Single-residue edits to a minibinder against a Pseudomonas DUF1652 protein

Target, a DUF1652 domain-containing protein from Pseudomonas (possibly one domain of it): MFSHNELRHILEKAFAPTPCRCTISQEGTITLELLNPESHARELLVPGIPVASLTGGRDLAALVRDVKERASRRHAAAADPVKRQG

Starting design, a 91-residue minibinder: SDDELYEKILDSILEAREKGEKIDAEHFIYYFIMFELYEKYRFEPILLELEDDPNASKKERKKAKKLNKKLFKIYKKIGKKVIKKLKKLDQ

A model of the two together, with the target as the first chain:
């Protein structure tokens, strides 16, 4: 079982080289913010993640993979308008 | 790489200490390594628990046993290295 400090450290290092800010409320809710490394603009915000849902390394890895996939889809949609108009 | 994982774990513990945060080094090392194995190597999460699952196939249990041995080997190597470094810094 993870402490809040453990989760924050792992999550903030999990998306390198993409900068990530992880905040955990006193009630045990995680908000992840992925930033553009050049502009520092927010590229993805994932609020509402319950700490209670992260009982071990498997749950945390599943979360990280889902967030990475969301970020990847967001980049693919922005970078590939040609796909709609061959 | 083992060196990248070592640095991430060590940096996290030292950052926590600098901020005055309490962190159980052995607990953190174990779970950071578990997370890295699941995420970086794309392990199916359930495979690591299947070693002793009587409902899993023999092939699945064999895979789980190999993955658990890999986790334990990495934990021993990197965990000992981090703990040794922390003890040296505390002298």
């Amino acid at each position: 079982m993870f402490s809040h400090n453990e989760l924050r450290h792992i999550l903030e290092k999990a998306f390198a080289p993409t900068p990530c800010r992880c905040t955990i409320s006193q009630e045990g809710t995680i908000t992840l913010e992925l930033l553009n490394p050049e502009s520092h603009a927010r590229e993805l915000l994932v609020p509402g993640i319950p700490v209670a849902s992260l009982t071990g390394g498997r749950d945390l890895a599943a979360l990280v993979r889902d967030v990475k996939e969301r970020a990847s889809r967001r980049h693919a949609a922005a970078a590939d308008p040609v796909k709609r108009q061959g | 790489s083992d060196d990248e994982l070592y640095e991430k774990i060590l940096d996290s513990i030292l950052e926590a200490r600098e901020k005055g945060e309490k962190i159980d080094a052995e607990h953190f090392i174990y779970y950071f390594i578990m997370f890295e194995l699941y995420e970086k190597y794309r392990f199916e999460p359930i495979l690591l628990e299947l070693e002793d699952d009587p409902n899993a196939s023999k092939k699945e249990r064999k895979k789980a046993k190999k993955l658990n041995k890999k986790l334990f080997k990495i934990y021993k190597k990197i965990g000992k290295k981090v703990i040794k470094k922390l003890k040296k810094l505390d002298q």

The site on the target was mostly helical. One stretch ran from Met1 and Phe2 through Asn5, Glu6, Arg8, His9, Ile10, Lys13 and Ala14, and another comprised Gly57, Arg58, Leu60, Ala61, Val64, Arg65 and Lys68. The binder's first helix and the loop after it faced the former stretch, while its second helix spanned both. All structures and binding effects were computed, not measured. Each candidate carried one edit to the working design, meaning the best design up to that point.

The first candidate carried F32Q, in the binder's second helix, where Phe32 had rested against target Ile10. Predicted affinity for the target after the edit was greatly reduced. The model could not place the variant with confidence, so no contacts could be assigned to Gln32. A polar amide was probably a poor substitute for a ring covering a hydrophobic side chain.

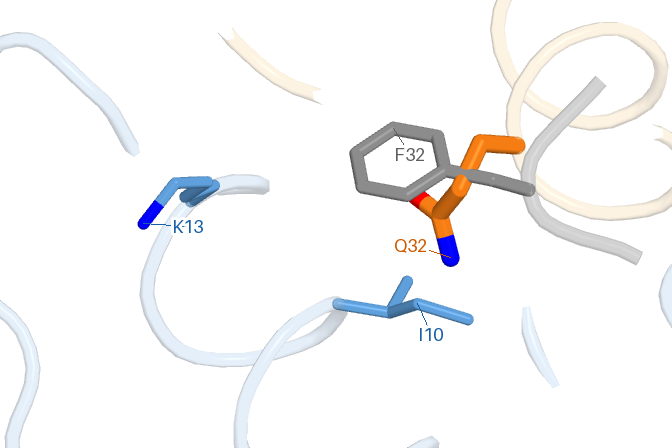
F32Q overlaid on the earlier design's pose, with the old side chain in gray, the new one in orange, and target Ile10 and Lys13 in blue. Dashes in these pictures mark polar contacts in a single prediction; the text counts only contacts that most of the models share.

Y38W enlarged a ring farther along the same helix, where binder Tyr38 had lain against target Gly57 and Arg58. The model suggested that the edit severely hindered recognition of the target. No reliable binding arrangement emerged. Glycine lets a neighboring ring approach the backbone closely, and the bulkier indole may not have fitted that surface as tyrosine did.

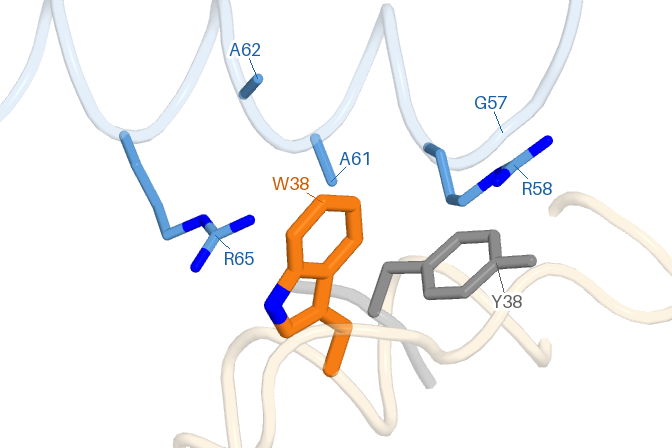
Y38W overlaid on the earlier design's pose, with target Gly57, Arg58, Ala61, Ala62 and Arg65.

E21D shortened an acidic side chain in the loop after the binder's first helix. Glu21 had touched target Asn5, formed a salt bridge with Arg8 and hydrogen bonded to His9. The computed effect on binding, judged against the working design, was a large reduction. The variant's position was uncertain. Aspartate kept the charge but, being one methylene shorter, plausibly could not reach the same partners together.

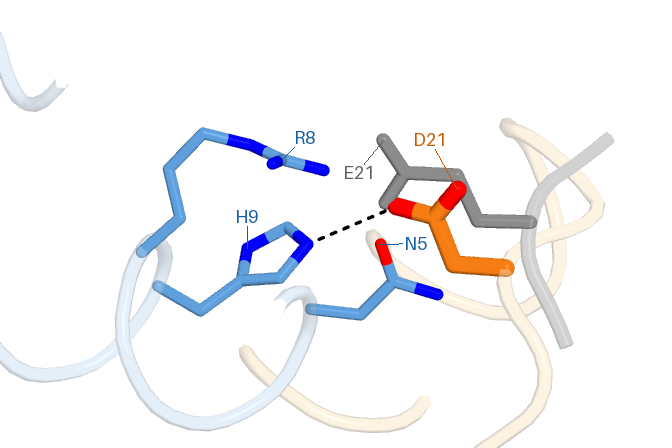
E21D beside target Asn5, Arg8 and His9.

E39A trimmed binder Glu39, a second-helix residue that had leaned on target Ala61 and Val64 while forming a salt bridge with Lys68. The variant was predicted to bind far less strongly than the working design, and it yielded no trustworthy complex. Glutamate likely suited this spot because its methylenes could cover nonpolar surface while its tip met a positive charge.

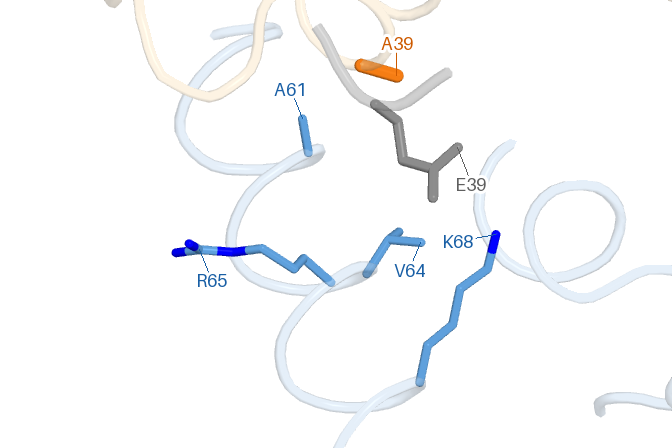
E39A with target Ala61, Val64, Arg65 and Lys68.

Y38I put a branched aliphatic side chain in place of the binder ring that covered target Gly57 and Arg58. Modelled affinity after this edit fell sharply, and the isoleucine's contacts could not be established. Taken with Y38W, this suggested that neither hydrophobicity nor aromaticity alone was enough, and that tyrosine's particular shape or its hydroxyl mattered.

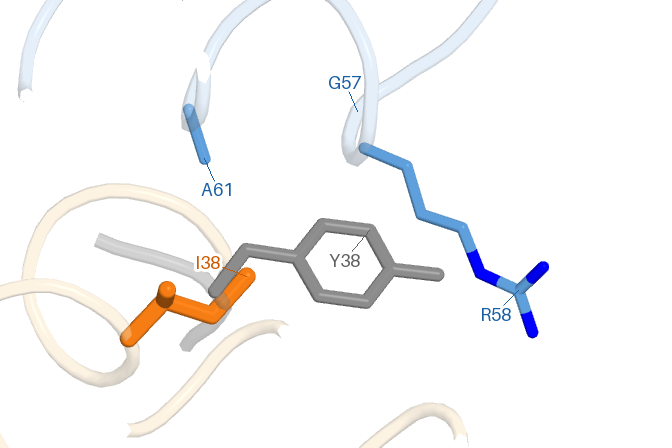
Y38I near target Gly57, Arg58 and Ala61.

E15K reversed a charge on the binder's first helix, where Glu15 had formed a salt bridge with target Lys13. The model indicated that recognition of the target was strongly impaired. It did not settle on a convincing complex. Loss of the ion pair was a likely cause, perhaps compounded by repulsion between the lysines.

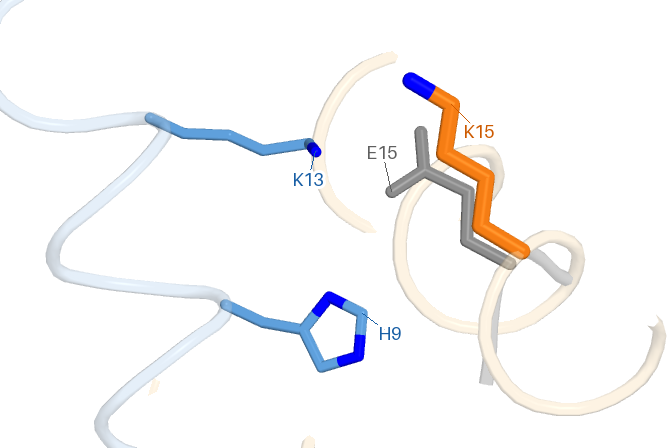
E15K overlaid on the earlier design's pose, with target His9 and Lys13.

E15L replaced that same partner of target Lys13 with an uncharged, hydrophobic residue. Against the working design, the predicted effect was a large loss of binding, with no dependable placement of the binder. Leucine could not repel the lysine electrostatically, so removing the carboxylate appeared to be costly in itself.

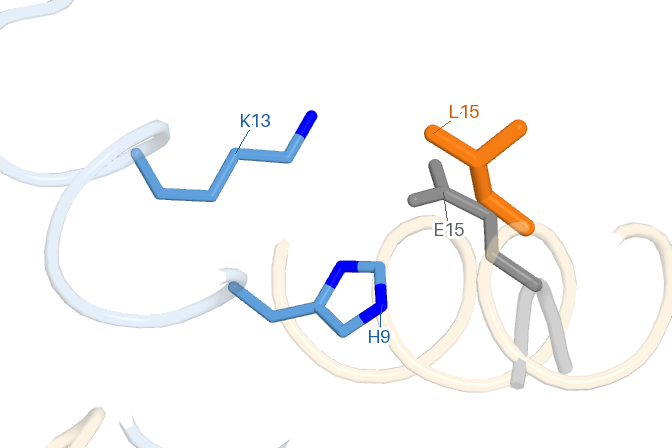
E15L beside target His9 and Lys13.

E15D kept the negative charge that had paired with target Lys13 but put it on a shorter side chain. This variant was expected to bind much more weakly than the working design, and its geometry remained unresolved. The three edits at binder position 15 together implied a need for both the charge and the reach of glutamate.

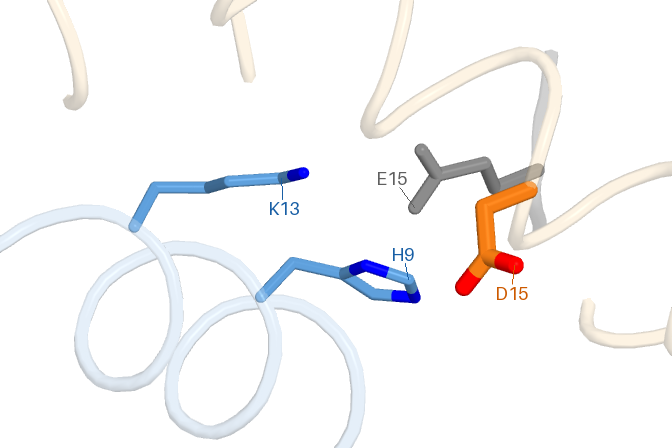
E15D beside target His9 and Lys13.

F28H changed a ring in the binder's second helix. Phe28 had nestled against target Glu6, His9 and Ile10, with its backbone hydrogen bonded to Glu6. Computed affinity after the edit was much lower. The complex was too uncertain for new contacts to be read. The smaller, more polar imidazole probably covered the surface around target Ile10 less well.

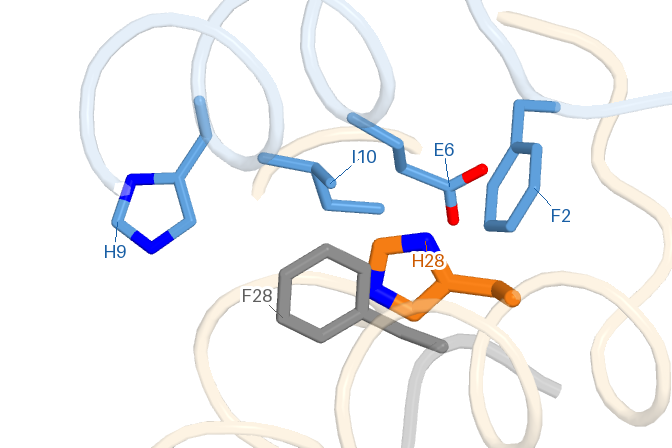
F28H among target Phe2, Glu6, His9 and Ile10.

I46A cut back binder Ile46, which sat in the loop after the second helix and had no persistent contact with the target. The model suggested that the edit hindered recognition. Ala46 made no lasting contact either, but the interface shifted elsewhere. Hydrogen bonds were lost between the binder's Phe28 backbone and target Glu6, and between binder Tyr31 and the target's Met1 backbone. Binder Glu39 gave up packing against target Ala61 and gained it against Lys68. The isoleucine may have helped hold the second helix in position.

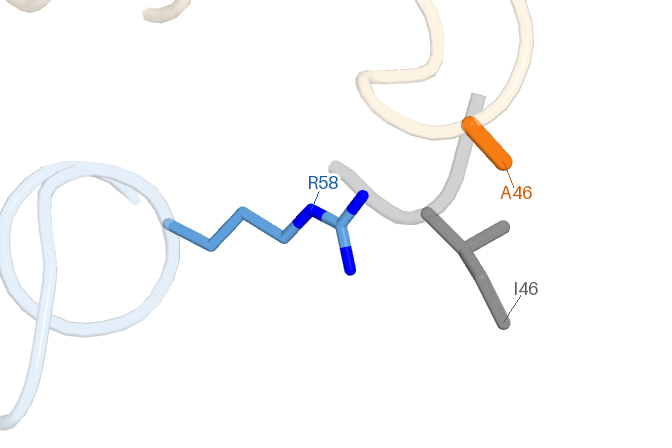
I46A with target Arg58.

I23L moved the branch point of binder Ile23, a residue in the loop before the second helix that had touched target Glu6. The predicted effect on binding, judged against the still unedited working design, was an improvement. Leu23 contacted target Asn5 as well as Glu6, and the backbone of binder Lys22 gained a hydrogen bond to that asparagine, while binder Ala16 lost contact with target His9. Leucine's shape seemed to let the loop settle more closely against the target helix. This candidate became the working design.

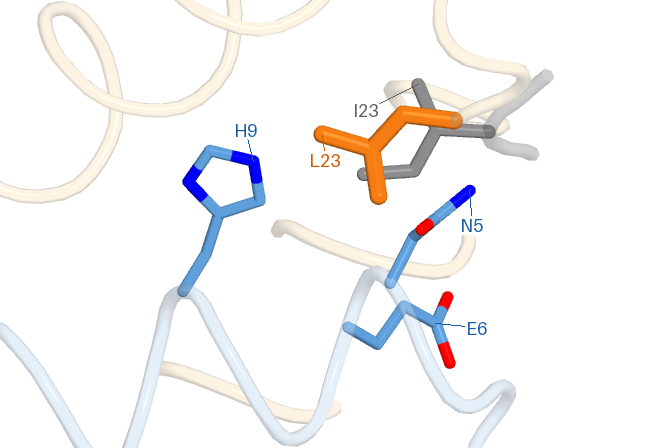
I23L beside target Asn5, Glu6 and His9.

E39K, made with Leu23 in place, reversed the charge of the binder glutamate that lay on target Ala61 and Val64 and paired with Lys68. The variant was modelled as binding far less strongly than the working design. No credible docking was found. Lysine offered methylenes for packing but, like alanine, no negative charge, which pointed to the salt bridge as an important part of Glu39's role.

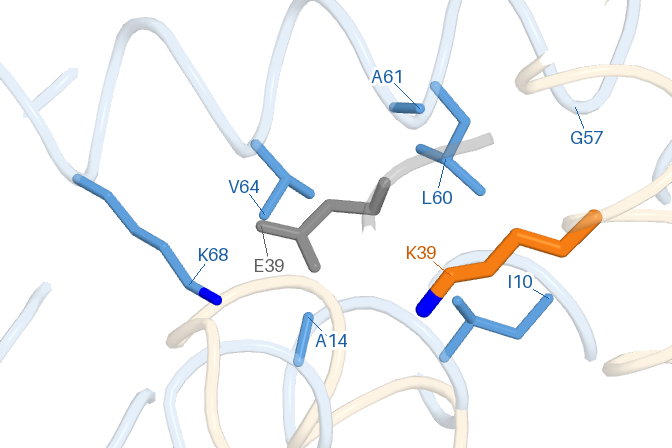
E39K overlaid on the earlier design's pose, with target residues including Ala61, Val64 and Lys68.

F28H was then made in the Leu23 design, again replacing the binder ring that sat against target Glu6, His9 and Ile10. Predicted affinity dropped steeply. This time contacts could be read, and His28 touched target Glu6 and Ile10 but lacked both the His9 contact and the backbone hydrogen bond to Glu6. Binder Ala16 regained target His9, while binder Lys8 lost a hydrogen bond to the target's Lys13 backbone. The results in both backgrounds were consistent with a need for the larger, nonpolar ring.

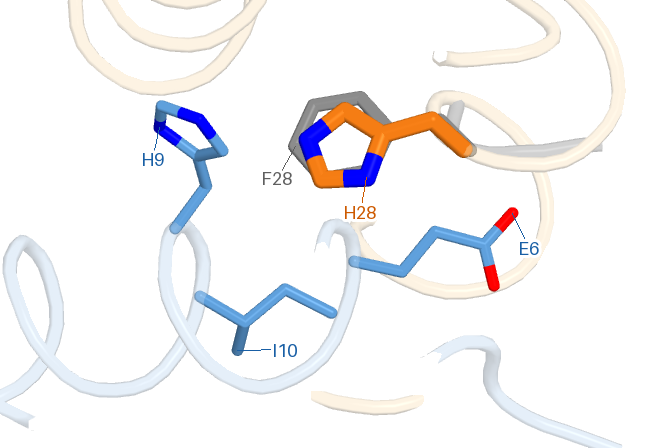
F28H with target Glu6, His9 and Ile10.

K8L removed a charge from the binder's first helix, where Lys8 had lain against target Lys13 and hydrogen bonded to its backbone. According to the model, the edit greatly weakened recognition of the target. Leu8 still touched Lys13 but had no side-chain donor for the hydrogen bond. The missing amine was the simplest explanation, though so small a change in contacts might not account for the whole drop.

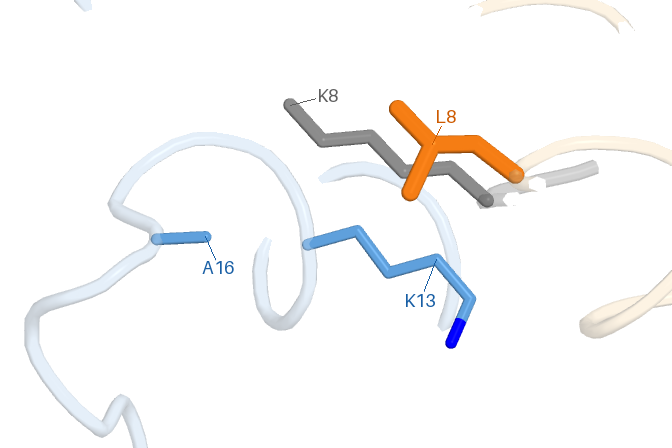
K8L near target Lys13 and Ala16.

K22S shortened binder Lys22, the loop residue whose backbone hydrogen bonded to target Asn5. Relative to the working design, the computed effect was a reduction in binding. Ser22 kept the backbone bond, and the only other change was that binder Arg42 no longer held its charge close to that of target Arg65. Separating like charges would ordinarily help, so the contacts did not explain this result.

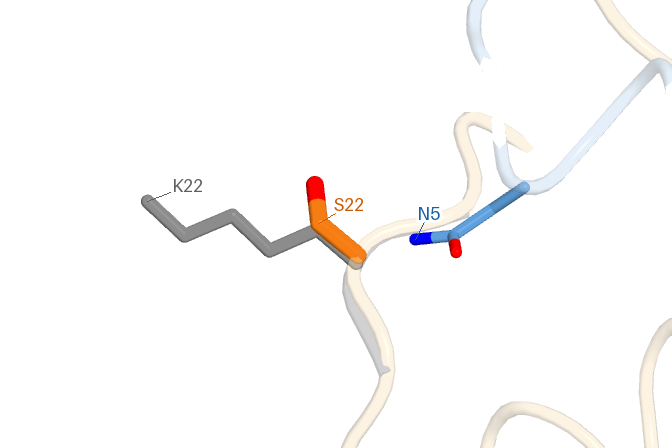
K22S beside target Asn5.

Y31N exchanged a ring in the binder's second helix for a small amide. Tyr31 had rested on target Phe2 and hydrogen bonded to the backbone of Met1. The variant was predicted to bind more strongly than the working design. Asn31 kept the Phe2 contact and hydrogen bonded to target Glu6 instead of Met1. A bond to this helical glutamate, already engaged by binder His27 and Phe28, may have been worth more than one to the presumably mobile end of the chain. Y31N was carried forward alongside I23L.

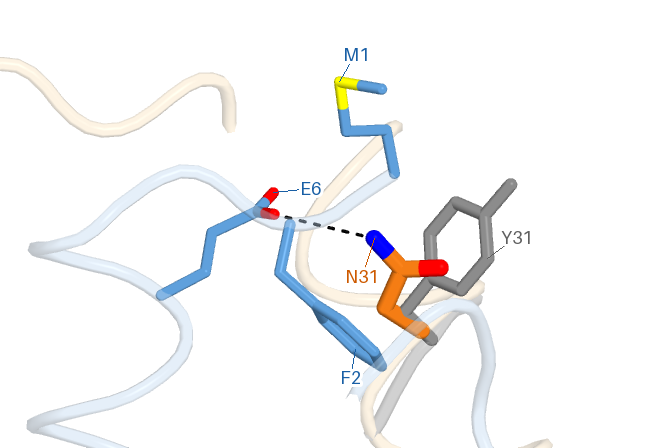
Y31N with target Met1, Phe2 and Glu6.

D52E lengthened binder Asp52, a third-helix residue with no sustained contact with the target. Modelled affinity after the edit was essentially unchanged. Glu52 also stayed clear of the target, and a change that preserved charge away from the interface presumably had little to act on. The edit was not kept.

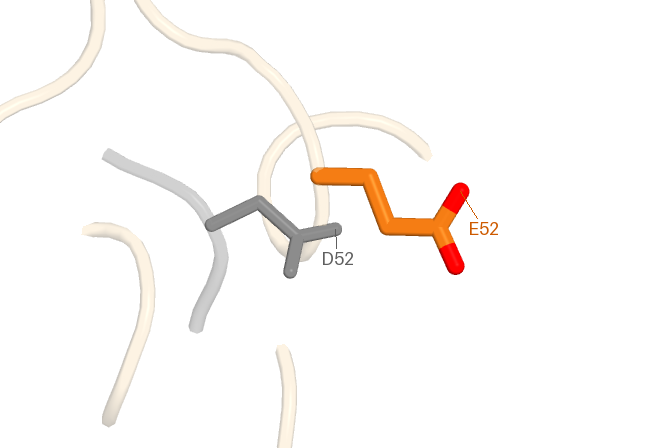
D52E, with no target residue near enough to be drawn.

F35Y added a hydroxyl to binder Phe35, which reached from the second helix into a hydrophobic patch formed by target Ile10, Ala14, Leu60, Ala61 and Val64. The model suggested that the edit had little effect on recognition. Tyr35 kept these contacts except for Ala14, and binder Phe32 lost a contact it had by then made with target Lys13. The patch apparently tolerated the hydroxyl as long as the six-membered ring remained. The working design retained Phe35.

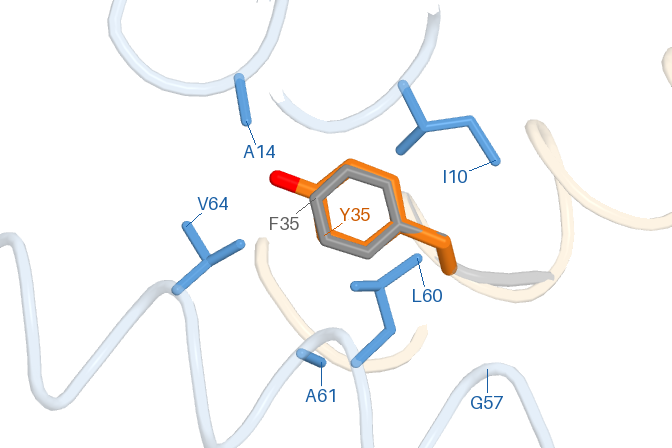
F35Y among target Ile10, Ala14, Gly57, Leu60, Ala61 and Val64.

F35H substituted an imidazole for the same binder ring, which bridged target Ile10 and Ala14 on one side and Leu60, Ala61 and Val64 on the other. The predicted effect on binding, compared with the working design, was a large reduction. The variant could not be positioned reliably. Since tyrosine had been tolerated, histidine was probably too small, or too polar within the ring itself, for this patch.

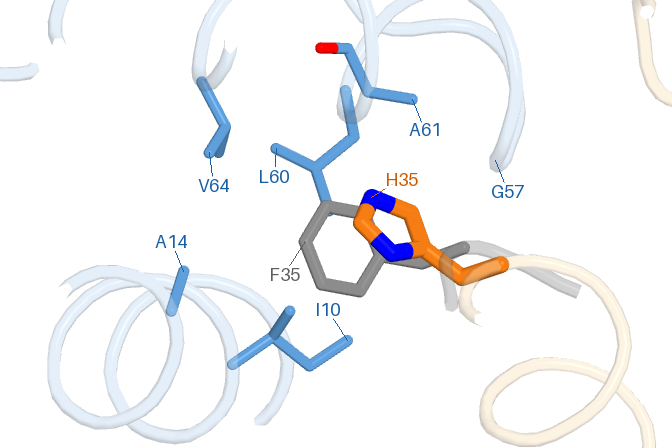
F35H overlaid on the earlier design's pose, with target Ile10, Ala14, Gly57, Leu60, Ala61 and Val64.

The best design overall combined I23L and Y31N. It was predicted to bind far better than the starting design, and its interface was modelled with confidence.

Final design: SDDELYEKILDSILEAREKGEKLDAEHFIYNFIMFELYEKYRFEPILLELEDDPNASKKERKKAKKLNKKLFKIYKKIGKKVIKKLKKLDQ

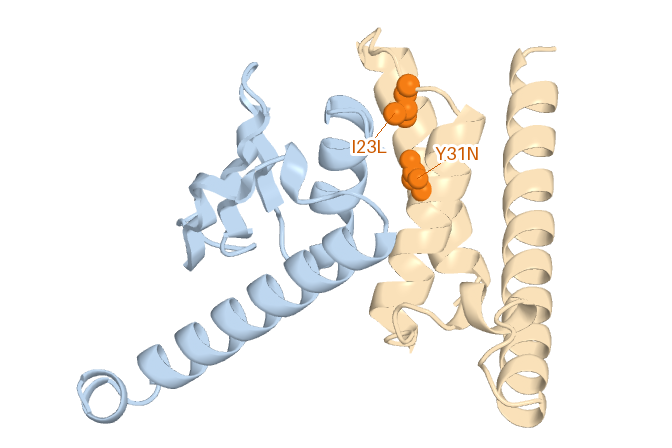
The whole final complex, with the target in pale blue, the binder in pale orange and the side chains changed by I23L and Y31N as orange spheres.

For this target, the predictions favored a row of aromatic side chains along the binder's second helix. Phe28, Phe32 and Phe35 gathered around target Ile10, with binder Phe35 also reaching target Leu60, Ala61 and Val64, and binder Tyr38 covering target Gly57 and Arg58. Binder position 35 accepted tyrosine as well. Histidine at 28 or 35, glutamine at 32, and tryptophan or isoleucine at 38 were all strongly disfavored.

Around that core, the predictions favored glutamates at binder positions 15, 21 and 39, facing target Lys13, Arg8 and Lys68 respectively. Removing or reversing the charge at 15 or 39 was costly, as was shortening to aspartate at 15 or 21, although none of those variants gave a structure reliable enough to confirm why. Binder Lys8, Lys22 and Ile46 were also preferred over the replacements tried, so sparse contacts did not mark a position as free to change.

Both predicted gains came near the target's N-terminus, from a leucine at binder position 23 that reached target Asn5 and Glu6, and an asparagine at 31 that hydrogen bonded to that glutamate. Overall, the predictions favored refining shape and hydrogen bonding there, while avoiding smaller polar residues in the aromatic core and any loss of charge or reach in the surrounding glutamates.